User: The target is bacterial glutaredoxin 1.

Target sequence: MKFIRMILGRLILAMDFLTGPKPVVREKREQDAIDALTANMALYQFKACPFCVKVRRQLRKHALNIELRDAQNNATFKAELTREGGRHKVPCLRIEKGPNDVKWLYESDDIISFLKTELKLS

Starting nanobody, numbered sequentially like the target rather than by an antibody scheme: EVQLVESGGGVVQPGGSLRLSCAASGFTLSGARLYWYRQAAGIERELIAAILSFDLKGYVDSVKGRFTISRDNSENTMYLQMNSLRAEDTGLYYCARATSYKGSFYSEEGNIWGQGTLVTVSS

Predicted complex (target, then binder):
């Protein structure tokens, strides 16, 4: 039912807003290093999807300035995820390593683990 | 014994190019998280480029589009191709390898460091 789903989505977003983690504060040069490494990443996500919220909370906690792409309501991002990513599933982290060298990483726990390992996060 | 040795520094005119090398011994560069830093006189060492375990590359804004980081696993060597060099690029250039999945990019305890190679950009 669309109405009930809308209500649950609003509740999820309200809880996320009220309980959002405080971002880590880094020295400017440390934040610049993080930003340099995340510059070619984008998270394909639905705003109210619980698994997407899980990933976005980690982005906030660790002050990761990764672009969020709305794969629910934006037709271009939806098509990119389906055709180029191969699965219409969110969350998905798009990692551009170079021309014609793009990694599409699915599954919220895999995304979080990848970011923590590569970016030296606690 | 794990070592990193930089080479390829020198004197170059503005607009010129240099390629720096970072030869590794005692470990395999494949899959390692590797970095280039530079230190201008009187300034703290700054990260300028990184290559991560999946060859994901990152650059700070001051060098983006001009510098290219790469690695050659067969020669166990990392490179920094520096193009369109400017006077502001003058400094000591260090390569580094992460030894921990935690910590600061600038902590000596979280990296193995080379000794540095000097790059001078002057007319």

Model: Every structure and effect on binding described here is computed from a model's assessment of the predicted interface, not measured.

User: What do G103I and F105V do together in the binder's CDR3?

Model: This candidate ranks far worse than the start. Binder Phe105 originally lies against target Ala33, Ile34, Leu37 and Lys120, while Gly103 grazes target Lys120. The altered binder cannot be placed reliably. Valine probably covers too little of that largely hydrophobic patch, and isoleucine may crowd the loop, but their effects cannot be separated.

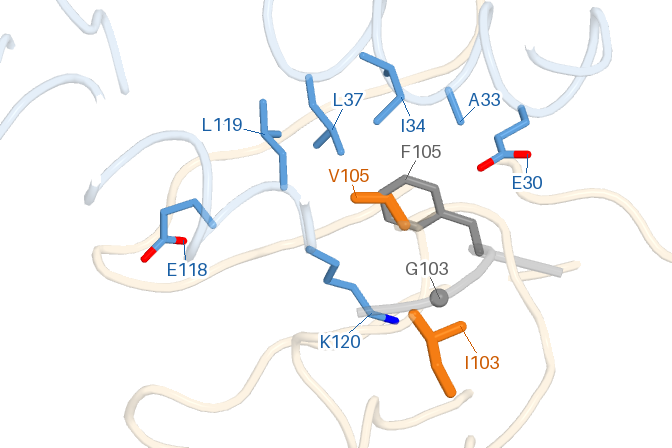
G103I and F105V near target Glu30, Ala33, Ile34, Leu37 and Lys120, with old side chains gray, new ones orange and target residues blue. These views use one predicted model apiece and draw its polar contacts as dashes; only those that persist from model to model count as bonds in the text.

User: What about L56I in CDR2?

Model: It is predicted to strengthen binding and becomes the current lead. Leucine rests against Ile95 and Lys97 on a target strand. Isoleucine keeps both contacts and also reaches Phe114 on a target helix. The two side chains are the same size, so the benefit likely comes from branching closer to the backbone.

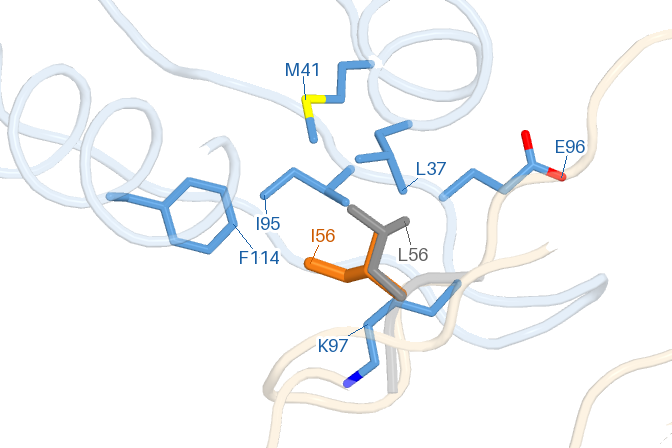
L56I among target residues including Ile95, Lys97 and Phe114.

User: And D55P with Y59L, in the same loop?

Model: The modelled interaction gets much weaker. Binder Asp55 only brushes target Lys97, as Tyr59 does target Ala36, and the candidate has no dependable docked structure. Such light contacts do not explain the loss. Proline may distort the loop, or Tyr59 may help support it.

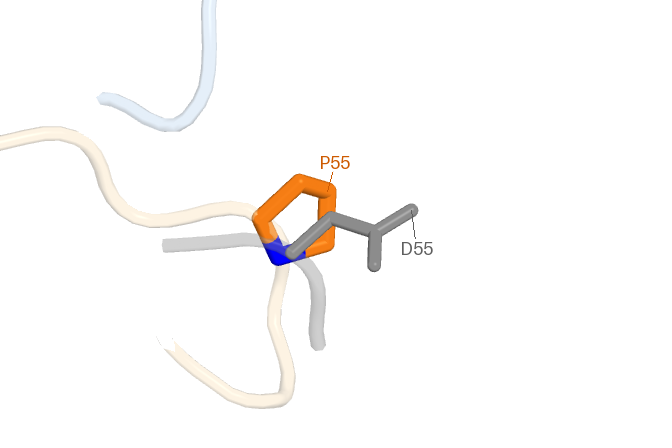
D55P, with no target residue near enough to be drawn.

User: How does Y106F in CDR3 fare?

Model: It ranks far better and joins L56I in the current lead. With or without its hydroxyl, the ring sits against target Arg29 and Glu30. Elsewhere, binder Tyr101 gains a backbone-to-backbone hydrogen bond with target Ser122. Removing the hydroxyl may let the loop settle better, though the unchanged local contacts leave the cause uncertain.

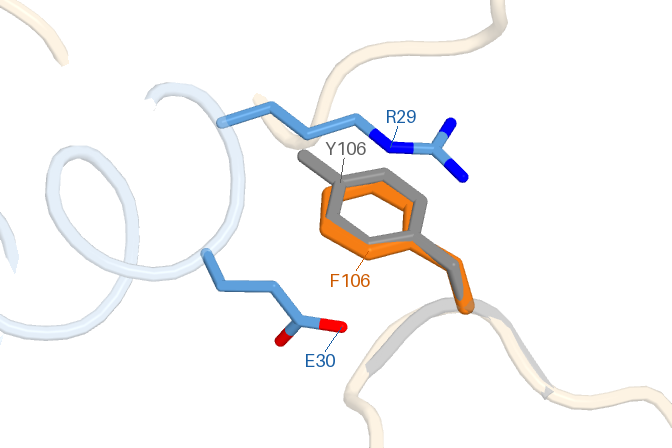
Y106F beside target Arg29 and Glu30.

User: What happens with S104F, also in CDR3?

Model: It is expected to reduce affinity sharply. Binder Ser104 hydrogen-bonds to target Glu30, and with phenylalanine there the model finds no convincing arrangement. A small hydroxyl suits a carboxylate partner, whereas the ring cannot donate that bond and may be too bulky.

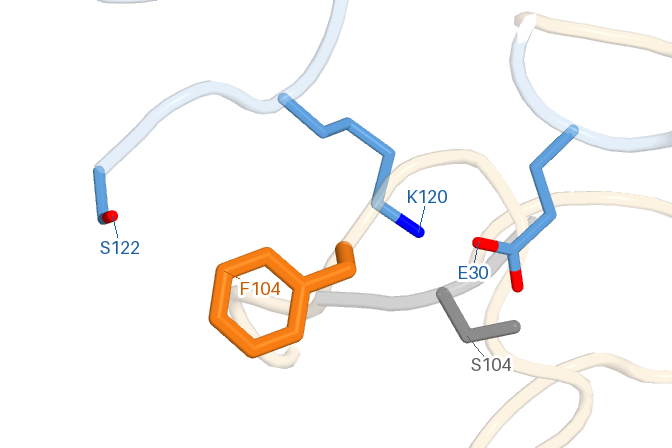
S104F with target Glu30, Lys120 and Ser122.

User: Suppose CDR3 takes S100I and K102R.

Model: That pair ranks far below the current lead. Beforehand, binder Ser100 skims target Lys120 and Lys102 leans on target Ser122. Afterwards the binder's position is uncertain. Arginine preserves the charge, while isoleucine adds branched, nonpolar bulk that might disturb the loop, but neither change is tested alone.

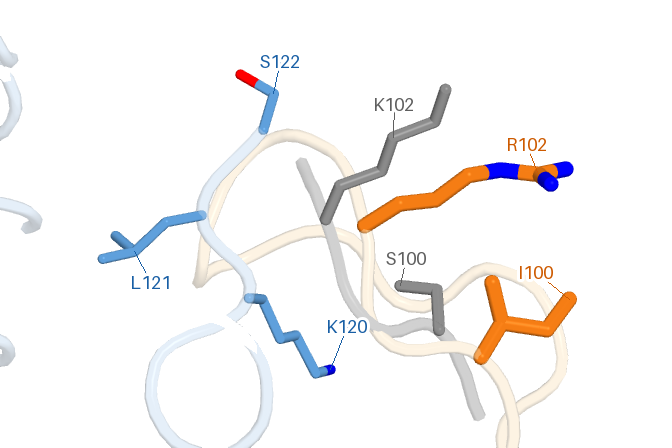
S100I and K102R near target Lys120, Leu121 and Ser122.

User: What does S104M do?

Model: It is predicted to diminish binding greatly, and no trustworthy complex emerges. Methionine is more flexible than phenylalanine, yet it too is large and cannot replace serine's hydrogen bond to target Glu30. Together, the two results suggest a need for a small donor here.

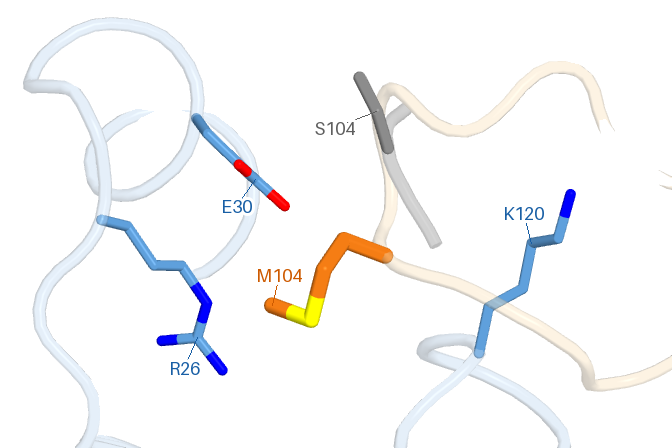
S104M with target Arg26, Glu30 and Lys120.

User: Back in CDR2, how about G58L?

Model: The candidate ranks much worse. Binder Gly58 lies just within reach of Ala36 and Leu37 on a target helix, and the leucine version cannot be docked with confidence. There may be too little room for it, or the loop may rely on glycine's backbone freedom.

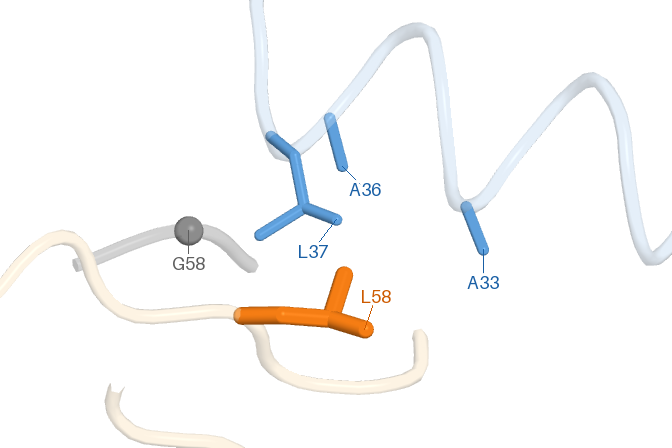
G58L beside target Ala33, Ala36 and Leu37.

User: And F54K in CDR2 combined with K102D in CDR3?

Model: Together they are predicted to weaken binding severely. Binder Phe54 nestles against target Lys103 and Phe114, with its backbone bonded to target Lys97, while binder Lys102 meets target Ser122. The new contacts cannot be read reliably. Trading an aromatic ring for a positive charge near two target lysines looks unfavorable, although K102D may contribute too.

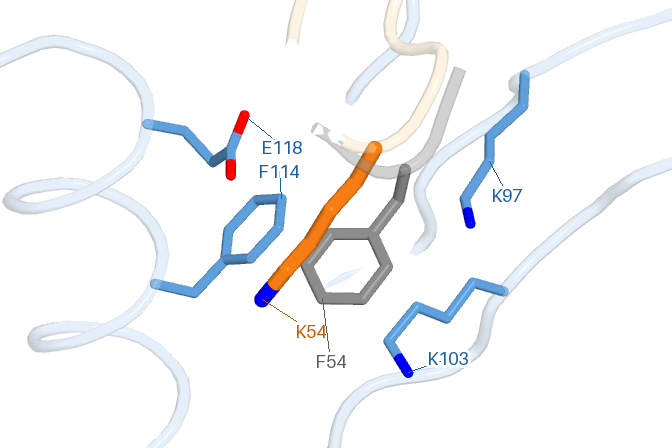
F54K among target Lys97, Lys103, Phe114 and Glu118.

User: How does G58A compare with the current lead?

Model: It ranks worse. The new methyl group meets target Leu37, as binder Leu47 now does, and binder Phe106 reaches target Ala33. However, binder Ala50, Leu52 and Tyr35 lose their contacts with target Leu37, Glu118 and Lys120, respectively. Even a small addition seems to shift the interface, at a cost elsewhere.

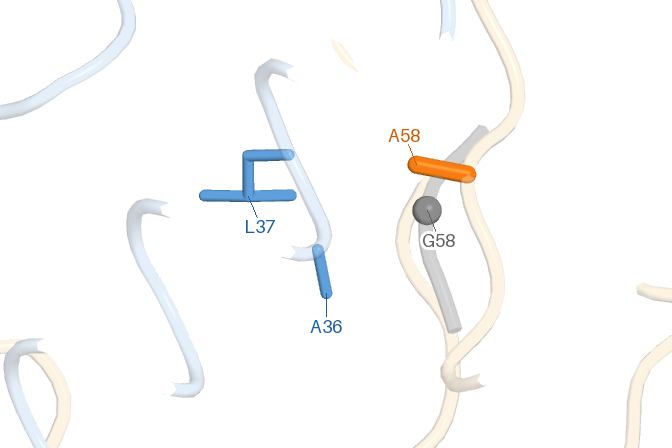
G58A next to target Ala36 and Leu37.

User: What is the effect of S53R in CDR2?

Model: The modelled interaction becomes far weaker. Binder Ser53 hydrogen-bonds to target Glu118 through both backbone and side chain. Arginine keeps the backbone bond, forms a salt bridge with that glutamate and touches target Phe114, while binder Phe54 and Ile56 gain contacts too. But binder Glu44 loses its salt bridge to target Arg29, and binder Tyr35 leaves target Lys120. Accommodating the long side chain may pull other parts of the binder away.

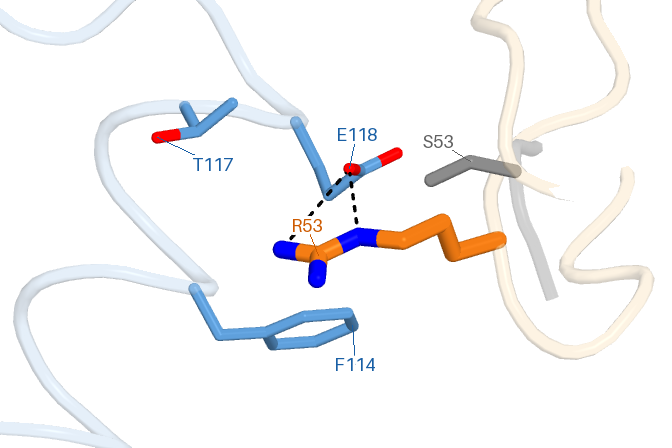
S53R with target Phe114, Thr117 and Glu118.

User: What if G58A comes with Y101D in CDR3?

Model: This pair is expected to enhance affinity, and both changes enter the current lead. Binder Ala58 again meets target Leu37. Like the tyrosine, Asp101 contacts target Thr117 and makes backbone bonds to target Leu121 and Ser122. Binder Ser100 gains a backbone bond to target Lys120, and Phe106 reaches target Ala33. Meanwhile, binder Ala50 leaves target Leu37, and Phe105 loses its backbone bond to target Glu30.

Since G58A alone ranks worse, Y101D appears responsible, at least alongside Ala58. Its negative charge may suit the nearby target lysines, though no salt bridge appears.

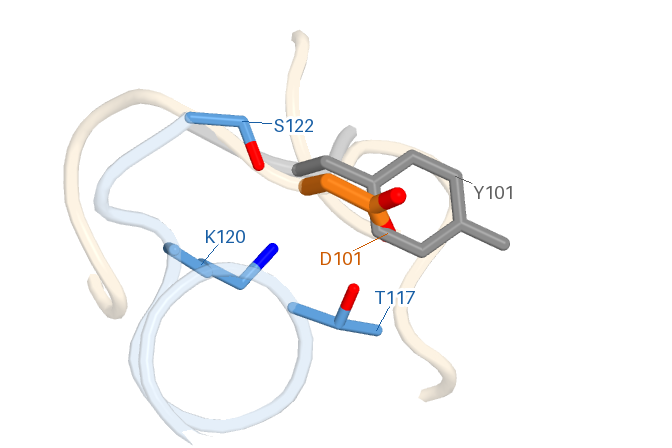
Y101D near target Thr117, Lys120 and Ser122.

User: What about K102F, next along the loop?

Model: It ranks about the same, so the current lead keeps lysine. Contact with target Ser122 gives way to glancing touches along target Lys120 to Ser122, and binder Phe105 regains its backbone bond to target Glu30. A positive charge at this position seems dispensable.

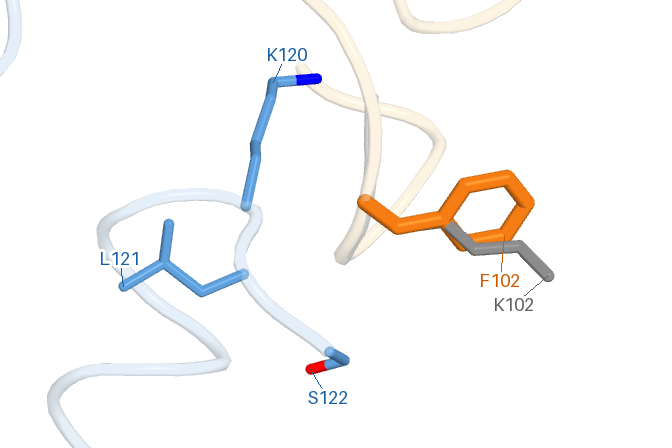
K102F alongside target Lys120, Leu121 and Ser122.

User: How do G103F and F106Y fare together?

Model: They are predicted to diminish binding substantially. Binder Gly103 shares a backbone-to-backbone hydrogen bond with target Lys120, whereas phenylalanine only presses against that residue. Binder Asp101 also loses its pairing with the backbone of target Leu121 and Ser122. Binder Tyr106 stays on target Arg29 and Glu30, adding a backbone bond to the latter, but leaves target Ala33. Bulk at 103 may pry the loop off the target's tail, though the restored tyrosine also ranks worse in the earlier comparison.

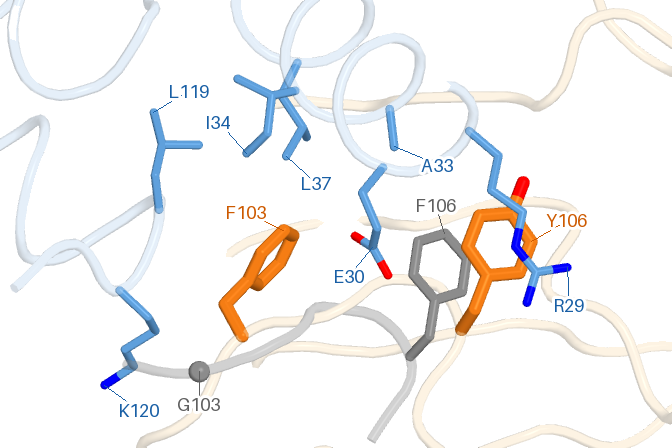
G103F and F106Y with target residues including Arg29, Glu30, Ala33 and Lys120.

User: And R33S in CDR1 with F106L in CDR3?

Model: Expected affinity drops steeply, and the model cannot settle on a bound arrangement. Binder Arg33 lies along target Thr117 and Glu118 and hydrogen-bonds to the threonine's backbone, while Phe106 covers target Arg29, Glu30 and Ala33. Serine probably lacks the reach and leucine the broad, flat face. Either could account for the loss.

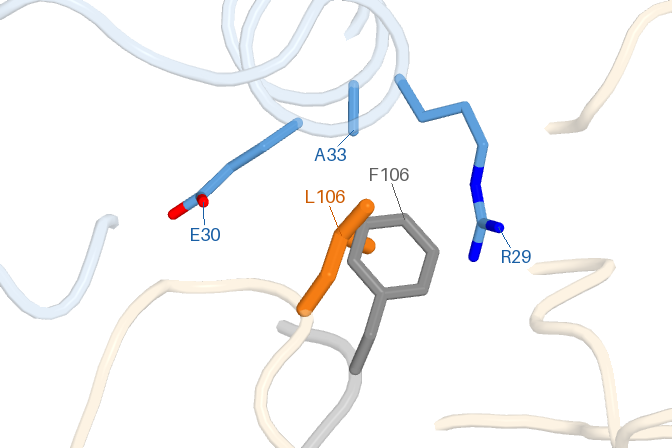
F106L beside target Arg29, Glu30 and Ala33.

User: What does Y59F do in CDR2?

Model: The modelled interaction is essentially unchanged, and the current lead keeps tyrosine. Either ring makes only faint contact with target Ala36, so the hydroxyl appears to matter little.

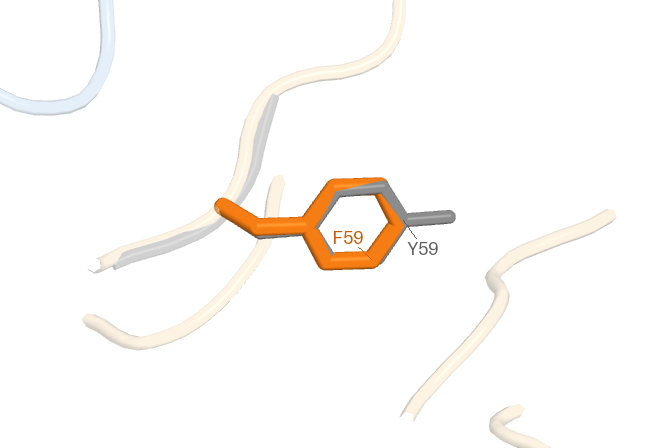
Y59F, with no target residue close enough to show.

User: Which design ranks best overall, and what does this target want from a binder?

Model: The best carries L56I, G58A, Y101D and Y106F. It ranks far better than the start, and its interface is predicted with confidence.

Its sequence is: EVQLVESGGGVVQPGGSLRLSCAASGFTLSGARLYWYRQAAGIERELIAAILSFDIKAYVDSVKGRFTISRDNSENTMYLQMNSLRAEDTGLYYCARATSDKGSFFSEEGNIWGQGTLVTVSS

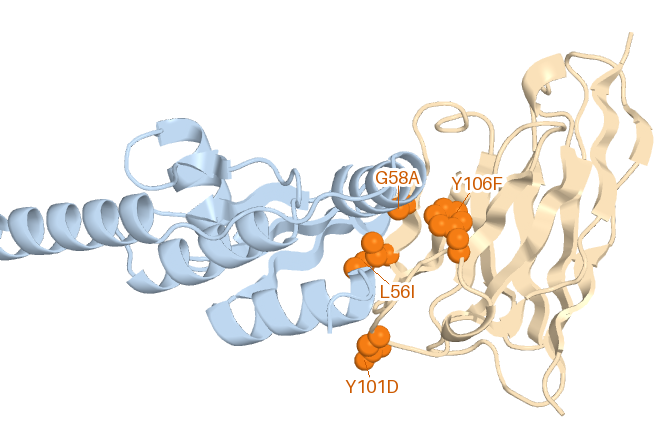
The whole final complex, with the target pale blue, the binder pale orange and side chains that differ from the start as orange spheres.

The predictions favor well-fitted hydrophobic side chains in two areas. In CDR2, Phe54 and Ile56 cover the target surface around Ile95, Lys97 and Phe114. In CDR3, Phe105 lies on target Leu37, Leu119 and Lys120, and Phe106, preferred over tyrosine, lies on target Arg29, Glu30 and Ala33.

Around these, they favor small hydrogen-bond donors facing glutamates: binder Ser53 for target Glu118, and binder Ser104 for target Glu30. The best design also keeps binder Arg33 on target Thr117, and framework Glu44 paired with target Arg29. CDR3 follows the target's tail from Lys120 to Ser122 through backbone bonds, with glycine at binder position 103 and aspartate at 101, the latter tested only with Ala58.

Binder positions 59 and 102 tolerate phenylalanine. The predictions disfavor large side chains at 53, 58 and 104, even when one adds a salt bridge. Judging from paired changes only, they also argue against bulk at 100 and 103, proline at 55, shortening Arg33, and removing the rings at 54, 59, 105 and 106.